Reading a nanobody interface on an Asgard SCP2 domain, one step at a time

The target is an SCP2 sterol-binding domain-containing protein from the Asgard group.

Target sequence: MGTKEQVISALQKWAKKIEDPEVSDRFEDWSKTVQFTMKDLTAHFKFIIENQKARIEEGLDEAPSMSVITTSDIIIGITEGAIDPMEAFMNGDLEAKGNLPDLTKLEVLMDVDDED

Starting nanobody, numbered sequentially along the chain: EVQLQASGGGLVQAGGSLRLSCAASGRTDGILLMAWFRQAPGKEREFVTAIILSRGKISYTDSVKGRFTISRDNAKNTVYLEMNSLKPEDTAVYYCATVEAPSGSRYFLFFNDFYWGQGTQVTVSS

Backbone model:
């Protein structure tokens, strides 16, 4: 079981990834908040994307554009490249809610490797 | 009303090869990904591989990496699973599955939004 600090650090790696020239184009004109819920920590984090940048705030958003429900070890493992996000999703270790175009953006974010 | 038809299963000796196919018909213009799962007797269904159709991103479970290859034929809305170097532990019913974009804003969760095809039996003899 990870800590809140480890989860924040993991999400910050993804926030930095959005600024990467190979990724940032995918988030042009896309401003959304992703609600992350860590079931094992009973903790919520807002991942706020705006102007091709992102920030993390601890707390619950009343009406997020998307929500991701998982555990601390899964999110840390995905950001470190130890866990394949598609496999975690397909095995039920990670749940995602949102409209489908937005979920496509989430997949880009979670991919540790290049888009190919 | 997407319909999935999996085929190509059979009996093969260890070290052999098989090619499975999964053809999608009906409303296919919203398909986001296609996937293969398998279920061995007495075990839970497990993920094998998937491809996200918009980006071509492919994922494999560790036990099949280097041995199995997923590919697609966009003209026929069909994906294939090339299975090489088959082992007795690959024996299972193989299922294909898809996620389709429904009309309007929709939430999807694991297993609630999947469309499943009929399975095809793969048996690998030692």
């Amino acid at each position: 079981m990870g800590t809140k600090e480890q989860v924040i650090s993991a999400l910050q790696k993804w926030a930095k990834k959005i600024e990467d020239p190979e990724v940032s184009d995918r988030f042009e004109d896309w401003s959304k908040t992703v609600q992350f819920t860590m079931k094992d920590l009973t903790a919520h984090f807002k991942f706020i994307i705006e102007n091709q940048k992102a920030r993390i705030e601890e707390g619950l958003d009343e009406a997020p554009s998307m929500s991701v429900i998982t555990t601390s070890d899964i999110i840390i493992g995905i950001t470190e490249g130890a866990i394949d996000p598609m496999e975690a999703f397909m095995n039920g270790d990670l749940e995602a809610k949102g409209n489908l175009p937005d979920l496509t953006k989430l997949e880009v974010l979670m991919d540790v490797d290049d888009e190919d | 009303e997407v319909q999935l038809q999996a085929s190509g299963g059979g009996l093969v000796q260890a070290g052999g090869s098989l090619r499975l196919s999964c053809a999608a018909s009906g409303r296919t213009d919203g398909i986001l990904l296609m996937a293969w799962f398998r279920q061995a007797p007495g075990k839970e269904r497990e993920f094998v591989t998937a491809i996200i159709l918009s980006r071509g991103k492919i994922s494999y479970t560790d036990s099949v990496k280097g041995r199995f290859t997923i590919s697609r034929d966009n003209a026929k809305n069909t994906v294939y699973l090339e299975m090489n170097s088959l082992k007795p532990e690959d024996t299972a019913v193989y299922y294909c599955a898809t996620v389709e974009a429904p009309s309007g804003s929709r939430y999807f969760l694991f297993f609630n939004d999947f469309y499943w095809g009929q399975g095809t039996q793969v048996t690998v003899s030692s």

Every structure and every binding outcome described here comes from a computer model; none has been measured in a laboratory.

Q: What happens with R55K/S59Q in CDR2 and R106K/F110V in CDR3?

A: The variant is inferior by the score, so the starting design remains the template. There, R55 forms salt bridges with target E107 and D111 despite sitting near the like-charged R26, S59 hydrogen-bonds to target D84, and F110 rests against target F89 and E95. R106 has only slight contact. The model gives no reliable placement for the variant, so its new contacts are unknown. One possible cost is F110V, since valine offers less surface than phenylalanine, but the four changes cannot be separated.

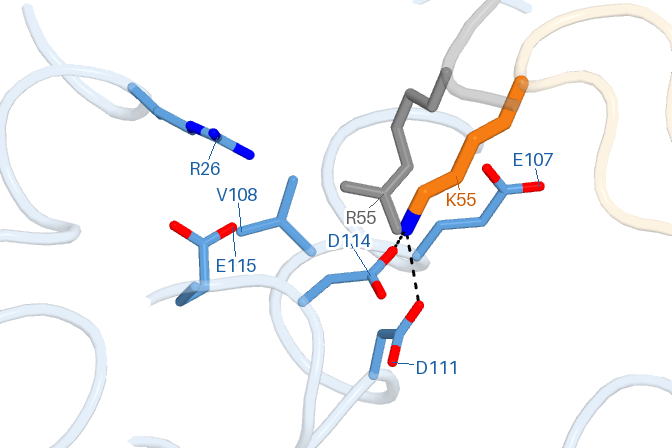
R55K near target residues R26, E107 and D111, with the old side chain in gray, the new one in orange and the target's residues in blue. Here and below, any dashes link polar atoms that lie close in one sampled model; the text goes by what most predictions agree on, which may be fewer bonds.

Q: What do R55Y/K57I in CDR2 and Y107N/F110K in CDR3 do together?

A: This combination is also predicted to be inferior, and the template stands. In it, R55 and K57 both form salt bridges with target D111, while Y107 lies against target K97 and G98 and F110 against F89 and E95. R55Y and K57I remove two positive charges facing an acidic patch, which probably hurts. No trustworthy pose shows what the new side chains do instead.

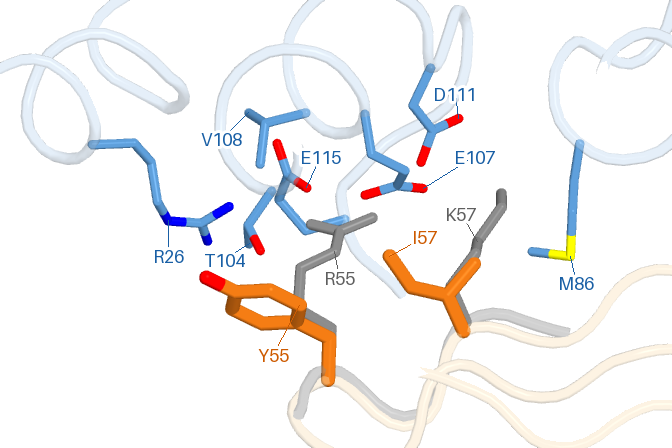
R55Y and K57I, with the variant laid onto the earlier design's pose, near target residues M86, E107 and D111.

Q: What does A50W, a single substitution in CDR2, do?

A: It scores as inferior and is not carried forward. A50 is a small side chain resting on target M86. Tryptophan is far larger, and a likely reading is that this spot lacks room for it. The model does not settle on a dependable pose, so the clash, if there is one, is not seen directly.

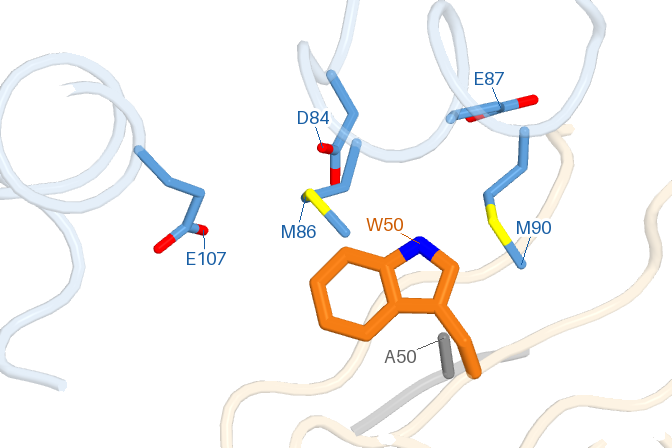
A50W near target residues M86, M90 and E107.

Q: How does A50I/S54L/K57R in CDR2, combined with F108L in CDR3, fare?

A: It is inferior by the score, leaving the template unchanged. A50 touches target M86, K57 pairs with target D111, and F108 covers target F89, L100 and L103; S54 has no steady contact with the target. K57R keeps the positive charge, so charge loss cannot be the explanation. F108L gives up an aromatic ring and A50I adds bulk, and either might contribute. The variant's own contacts cannot be read with confidence.

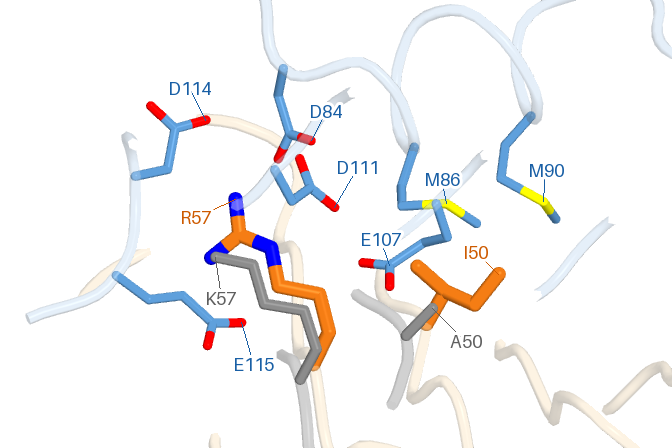
K57R and A50I near target residues D84, M86 and D111.

Q: What does A50Q do on its own?

A: The prediction is far inferior, and the template is kept. This substitution stands alone, so the loss belongs to it. Glutamine is both larger than alanine and polar, a poor match for the greasy side chain of target M86, which A50 touches. That is an inference, because the model offers no firm placement for the glutamine.

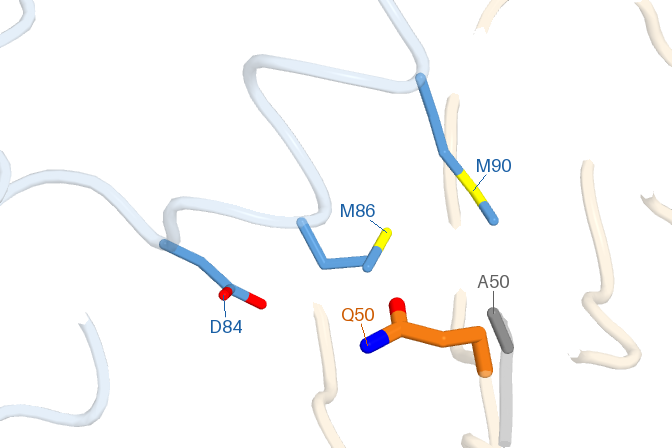
A50Q near target residues D84, M86 and M90.

Q: What follows from L33S in CDR1, A50I in CDR2 and A101D/F110L in CDR3?

A: The result is far inferior by the score, and nothing is carried forward. In the template, L33 rests on target M90, A50 on target M86, A101 on target L100, and F110 on target F89 and E95. L33S and A101D both put polar or charged groups where the target presents hydrophobic side chains, a plausible source of trouble. The pose is too uncertain to show which substitution matters most.

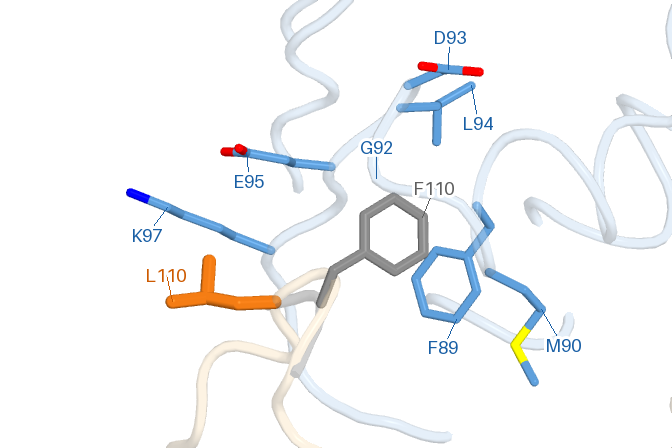
F110L, with the variant laid onto the earlier design's pose, near target residues F89, M90 and E95.

Q: What does R55F in CDR2 do alongside S105Y/F110N/F111M in CDR3?

A: The score hardly moves, and the template is retained. This time the pose is readable. R55 loses its salt bridges to target E107 and D111, and F55 lies against target T104 instead. N110 keeps contact with target E95 but not F89, while M111 gains a firmer hold on target M90. S105Y changes little, and I52 lets go of target E107. Gains and losses may roughly cancel.

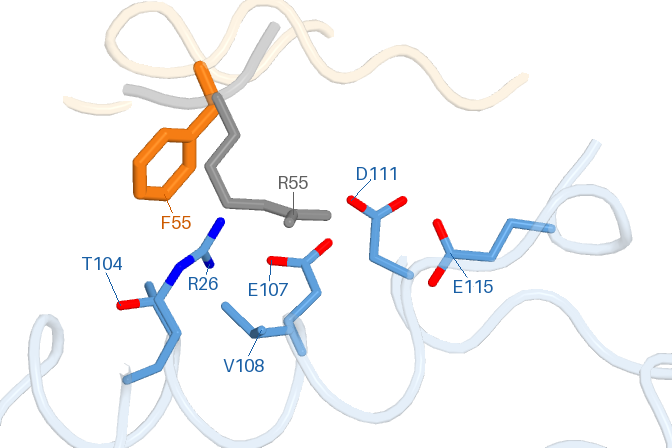
R55F near target residues R26, T104, E107 and D111.

Q: Does P102L, a single substitution in CDR3, matter?

A: Barely: the variant is level with the template, which stays in place. Neither P102 nor L102 has a steady contact with the target, which fits the flat result. The predicted pose does shift, though, and the contacts do not say why.

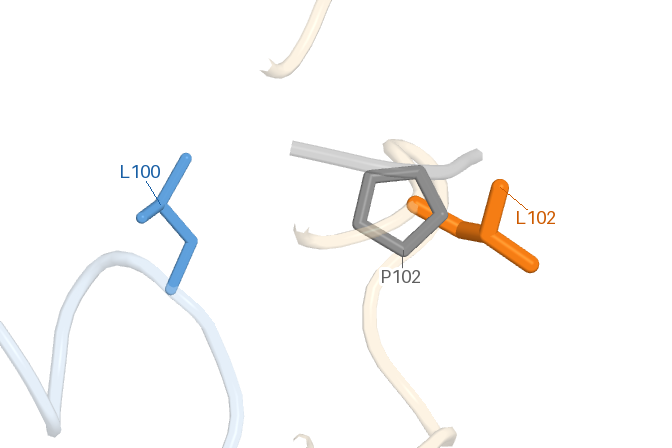
P102L near target residue L100.

Q: What do E100F/Y107W/F110L/F114L, all in CDR3, do?

A: They leave the score about where it was, so the template does not change. Position 100 has no steady target contact before or after. W107 touches target K97 and G98 more lightly than Y107 did, though it also brushes N99 and L100. L110 loses the firm contacts of F110 with target F89 and E95, while L114 still rests on target M90, as F114 does. The contacts look weaker overall, yet the score does not register it, and they do not explain why.

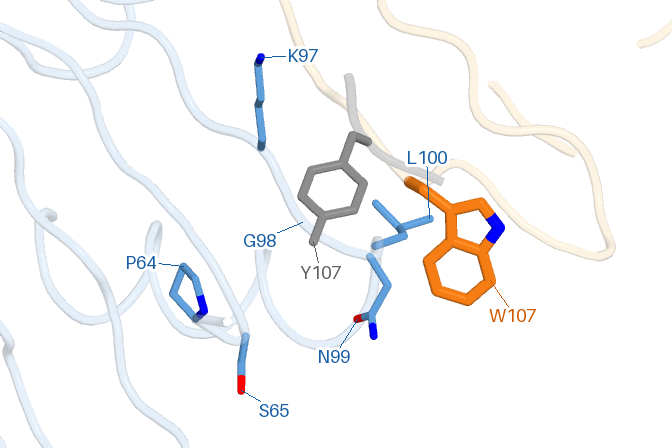
Y107W near target residues K97, G98, N99 and L100.

Q: What does I52N in CDR2 do together with S105G/R106S/F108Y in CDR3?

A: The variant is superior by the score and becomes the new template. I52 rested on target M86 and E107; N52 hydrogen-bonds to E107, a reasonable match of polar with charged. F108 covered target F89, L100 and L103, whereas Y108 lies on target K97 and G98. G105 and S106 do little directly. Elsewhere, K57 gains contact with target M86 and F111 with target G92. The gain belongs to the set, not to any one member.

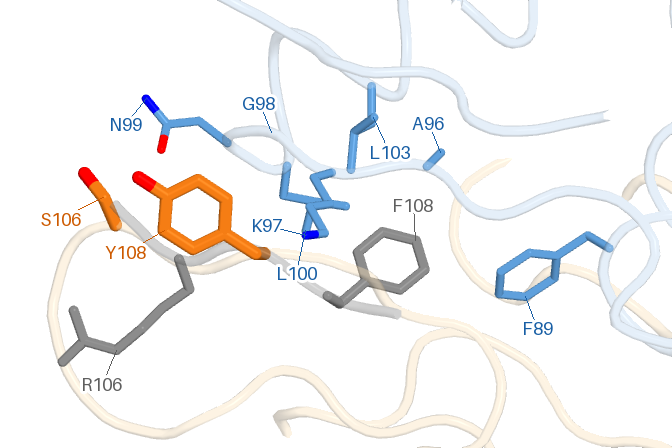
F108Y and R106S near target residues K97, G98, N99 and L100.

Q: Starting from that template, what do K57R in CDR2 and Y107F/F110K/F111R in CDR3 do?

A: They are superior by the score and are carried forward together. R57 forms salt bridges with both target D84 and D111, where K57 reached only D111. F107 now lies against target N99, L100 and L103, and its backbone hydrogen-bonds to G98; losing tyrosine's hydroxyl may suit this largely greasy surface. K110 moves from target K97 to E95, a better charge match, and R111 keeps only G92 of F111's contacts. S106 gains a hydrogen bond to the backbone of target G98, while R55 gives up its salt bridge with D111. Credit is shared.

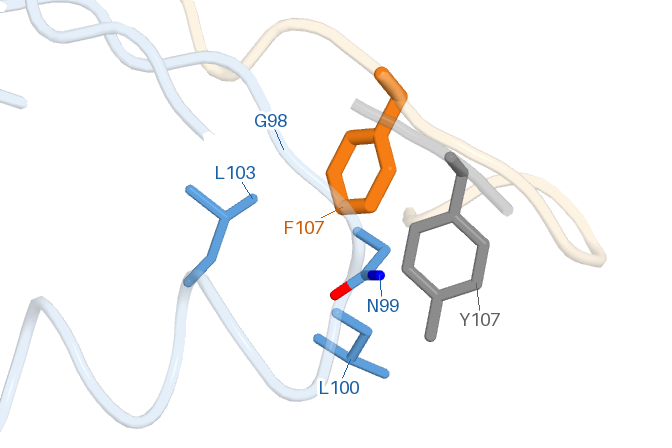
Y107F, with the old binder laid onto the new pose, near target residues G98, N99, L100 and L103.

Q: What happens with A50Q in CDR2 and S106G/F107Y/R111K in CDR3?

A: The combination is far inferior by the score, so the template holds. A50Q was also strongly unfavorable alone, in the starting design, and is a likely contributor here. S106G removes the side chain that hydrogen-bonds to the backbone of target G98, and F107Y alters the residue lying on target N99, L100 and L103. With no dependable pose, their shares stay unresolved.

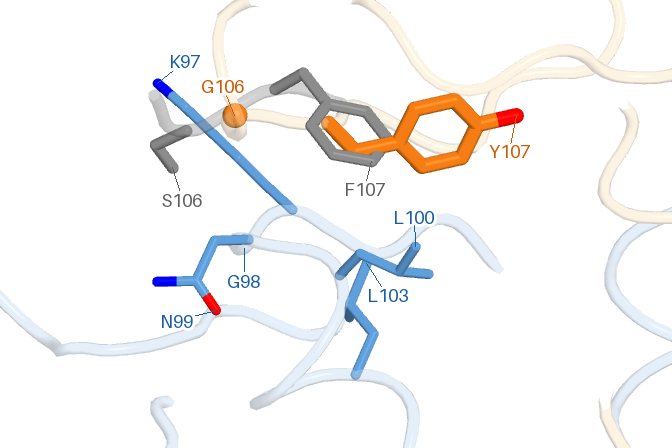
F107Y and S106G near target residues G98, N99, L100 and L103.

Q: What do R55H in CDR2 and S106H/Y108G/R111K in CDR3 do?

A: They score far inferior, and the template is kept. R55 forms salt bridges with target E107, D114 and D116; H55 retains only E107, through a hydrogen bond. H106 still touches target G98 but loses the bond to its backbone. Y108 rests on target K97, and glycine, having no side chain, leaves only faint contact, probably part of the loss. K111 holds target G92 just as R111 does.

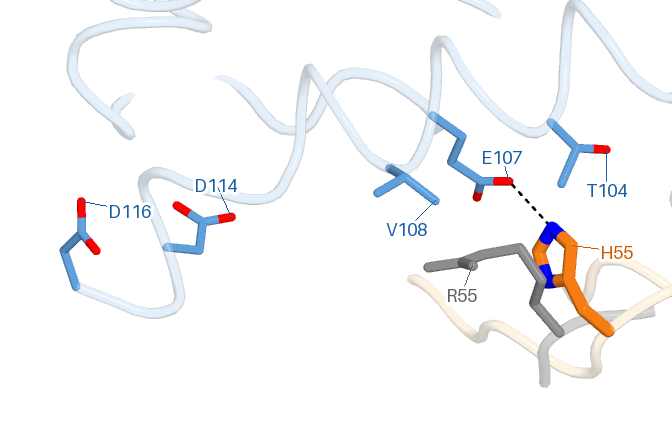
R55H near target residues E107, D114 and D116.

Q: How do N52F/R57K in CDR2 and Y108D/L109Y in CDR3 perform?

A: They are inferior by the score and are dropped. F52 replaces N52's hydrogen bond to target E107 with contacts to M86 and E107. K57 keeps its salt bridge with target D111 and adds D113, but loses D84. D108 still reaches target K97, and Y109 keeps all of L109's contacts. L33 loses target M86 and V99 loses F89, so reduced hydrophobic contact may matter, though the cause is not isolated.

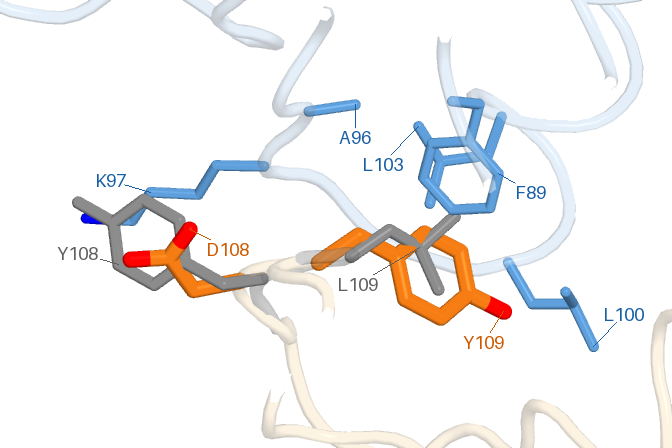
L109Y and Y108D near target residues F89, A96, K97 and L103.

Q: What do L33M in CDR1, I51S/R57V in CDR2 and R111Y in CDR3 do?

A: The prediction is far inferior, and the template survives. R57's salt bridges with target D84 and D111 disappear, and V57 rests on target M86 instead; losing that charge beside two acids is a plausible cost. M33 keeps target F89 but not M86 or M90, and Y111 holds G92 only loosely. Position 51 hardly changes. Y108 gains target I69 and E95, which evidently does not compensate.

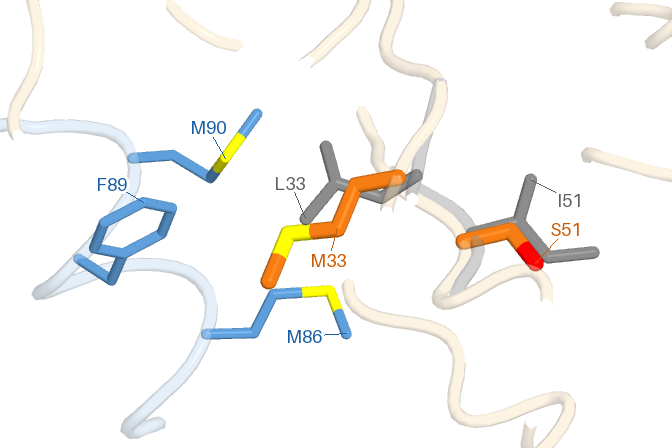
L33M and I51S near target residues M86, F89 and M90.

Q: What does L32A, a single substitution in CDR1, do?

A: It is inferior by the score, and the template remains. L32 rests on target L100, and A32 only grazes it; the smaller side chain probably buries less surface. A101 picks up target L100 and A50 picks up M86, but S106 loses its hydrogen bond to the backbone of G98.

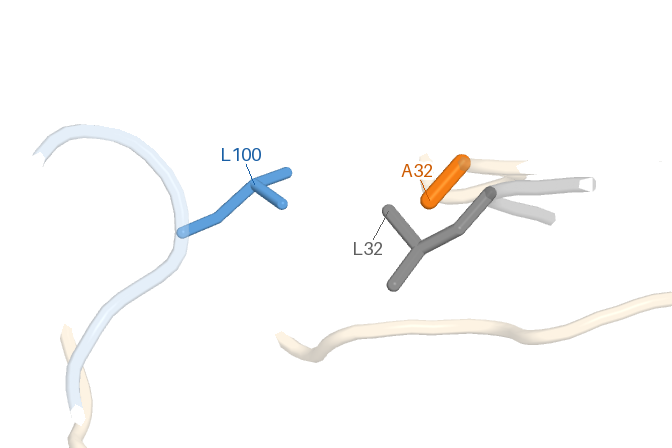
L32A near target residue L100.

Q: What does A101L, a single substitution in CDR3, do?

A: It is superior by the score and becomes the template. A101 has no steady contact there, while L101 lies against target L100 and L103, a natural meeting of hydrophobic side chains. L32 gives up target L100, L33 gives up M90, and S106 loses its bond to the backbone of G98. In return, R55 touches target E107, R57 touches M86 and V99 touches M90. Because this substitution stands alone, the gain is its own.

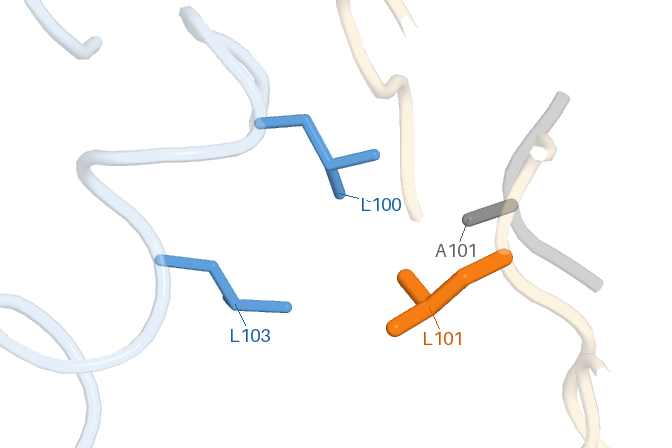
A101L near target residues L100 and L103.

The best design overall is the one that carries A101L, and it is predicted to be far superior to the starting nanobody.

Final sequence: EVQLQASGGGLVQAGGSLRLSCAASGRTDGILLMAWFRQAPGKEREFVTAINLSRGRISYTDSVKGRFTISRDNAKNTVYLEMNSLKPEDTAVYYCATVELPSGGSFYLKRNDFYWGQGTQVTVSS

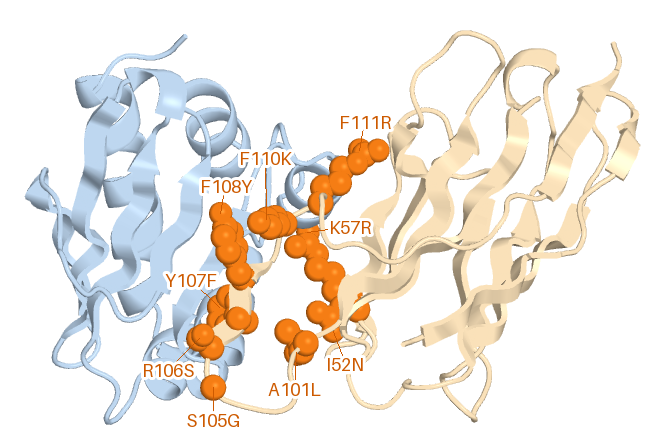
The whole final complex, with the target in pale blue, the binder in pale orange and the side chains that differ from the start as orange spheres.

What does this target want from a binder? The predictions favor a hydrophobic core edged with well-placed charge. The clearest lessons come from single substitutions. Position 50 should stay small: tryptophan and glutamine both fail there, and isoleucine appears only in losing combinations. Position 101 favors leucine, which meets target L100 and L103. Position 32 also favors leucine over alanine in the template where it was tested.

Other lessons keep some doubt because substitutions came together. At position 107, phenylalanine sits in the best designs, lying along target residues from K97 to L103. At 57, a positive charge facing target D84 and D111 looks useful; isoleucine and valine appear only in losing sets, though arginine also appears in one. Arginine at 55 can pair with target acids, but phenylalanine there once left the score level, so it is not clearly essential. Asparagine at 52 and tyrosine at 108 arrived with a gain, and lysine at 110 suits target E95 in the later template, though it also featured in an early loss. Leucine at 33 is best left alone, as serine and methionine appear only in large losses.

What to avoid, then, is bulk or polarity at 50, and probably polar or acidic groups facing target M86, M90 and L100.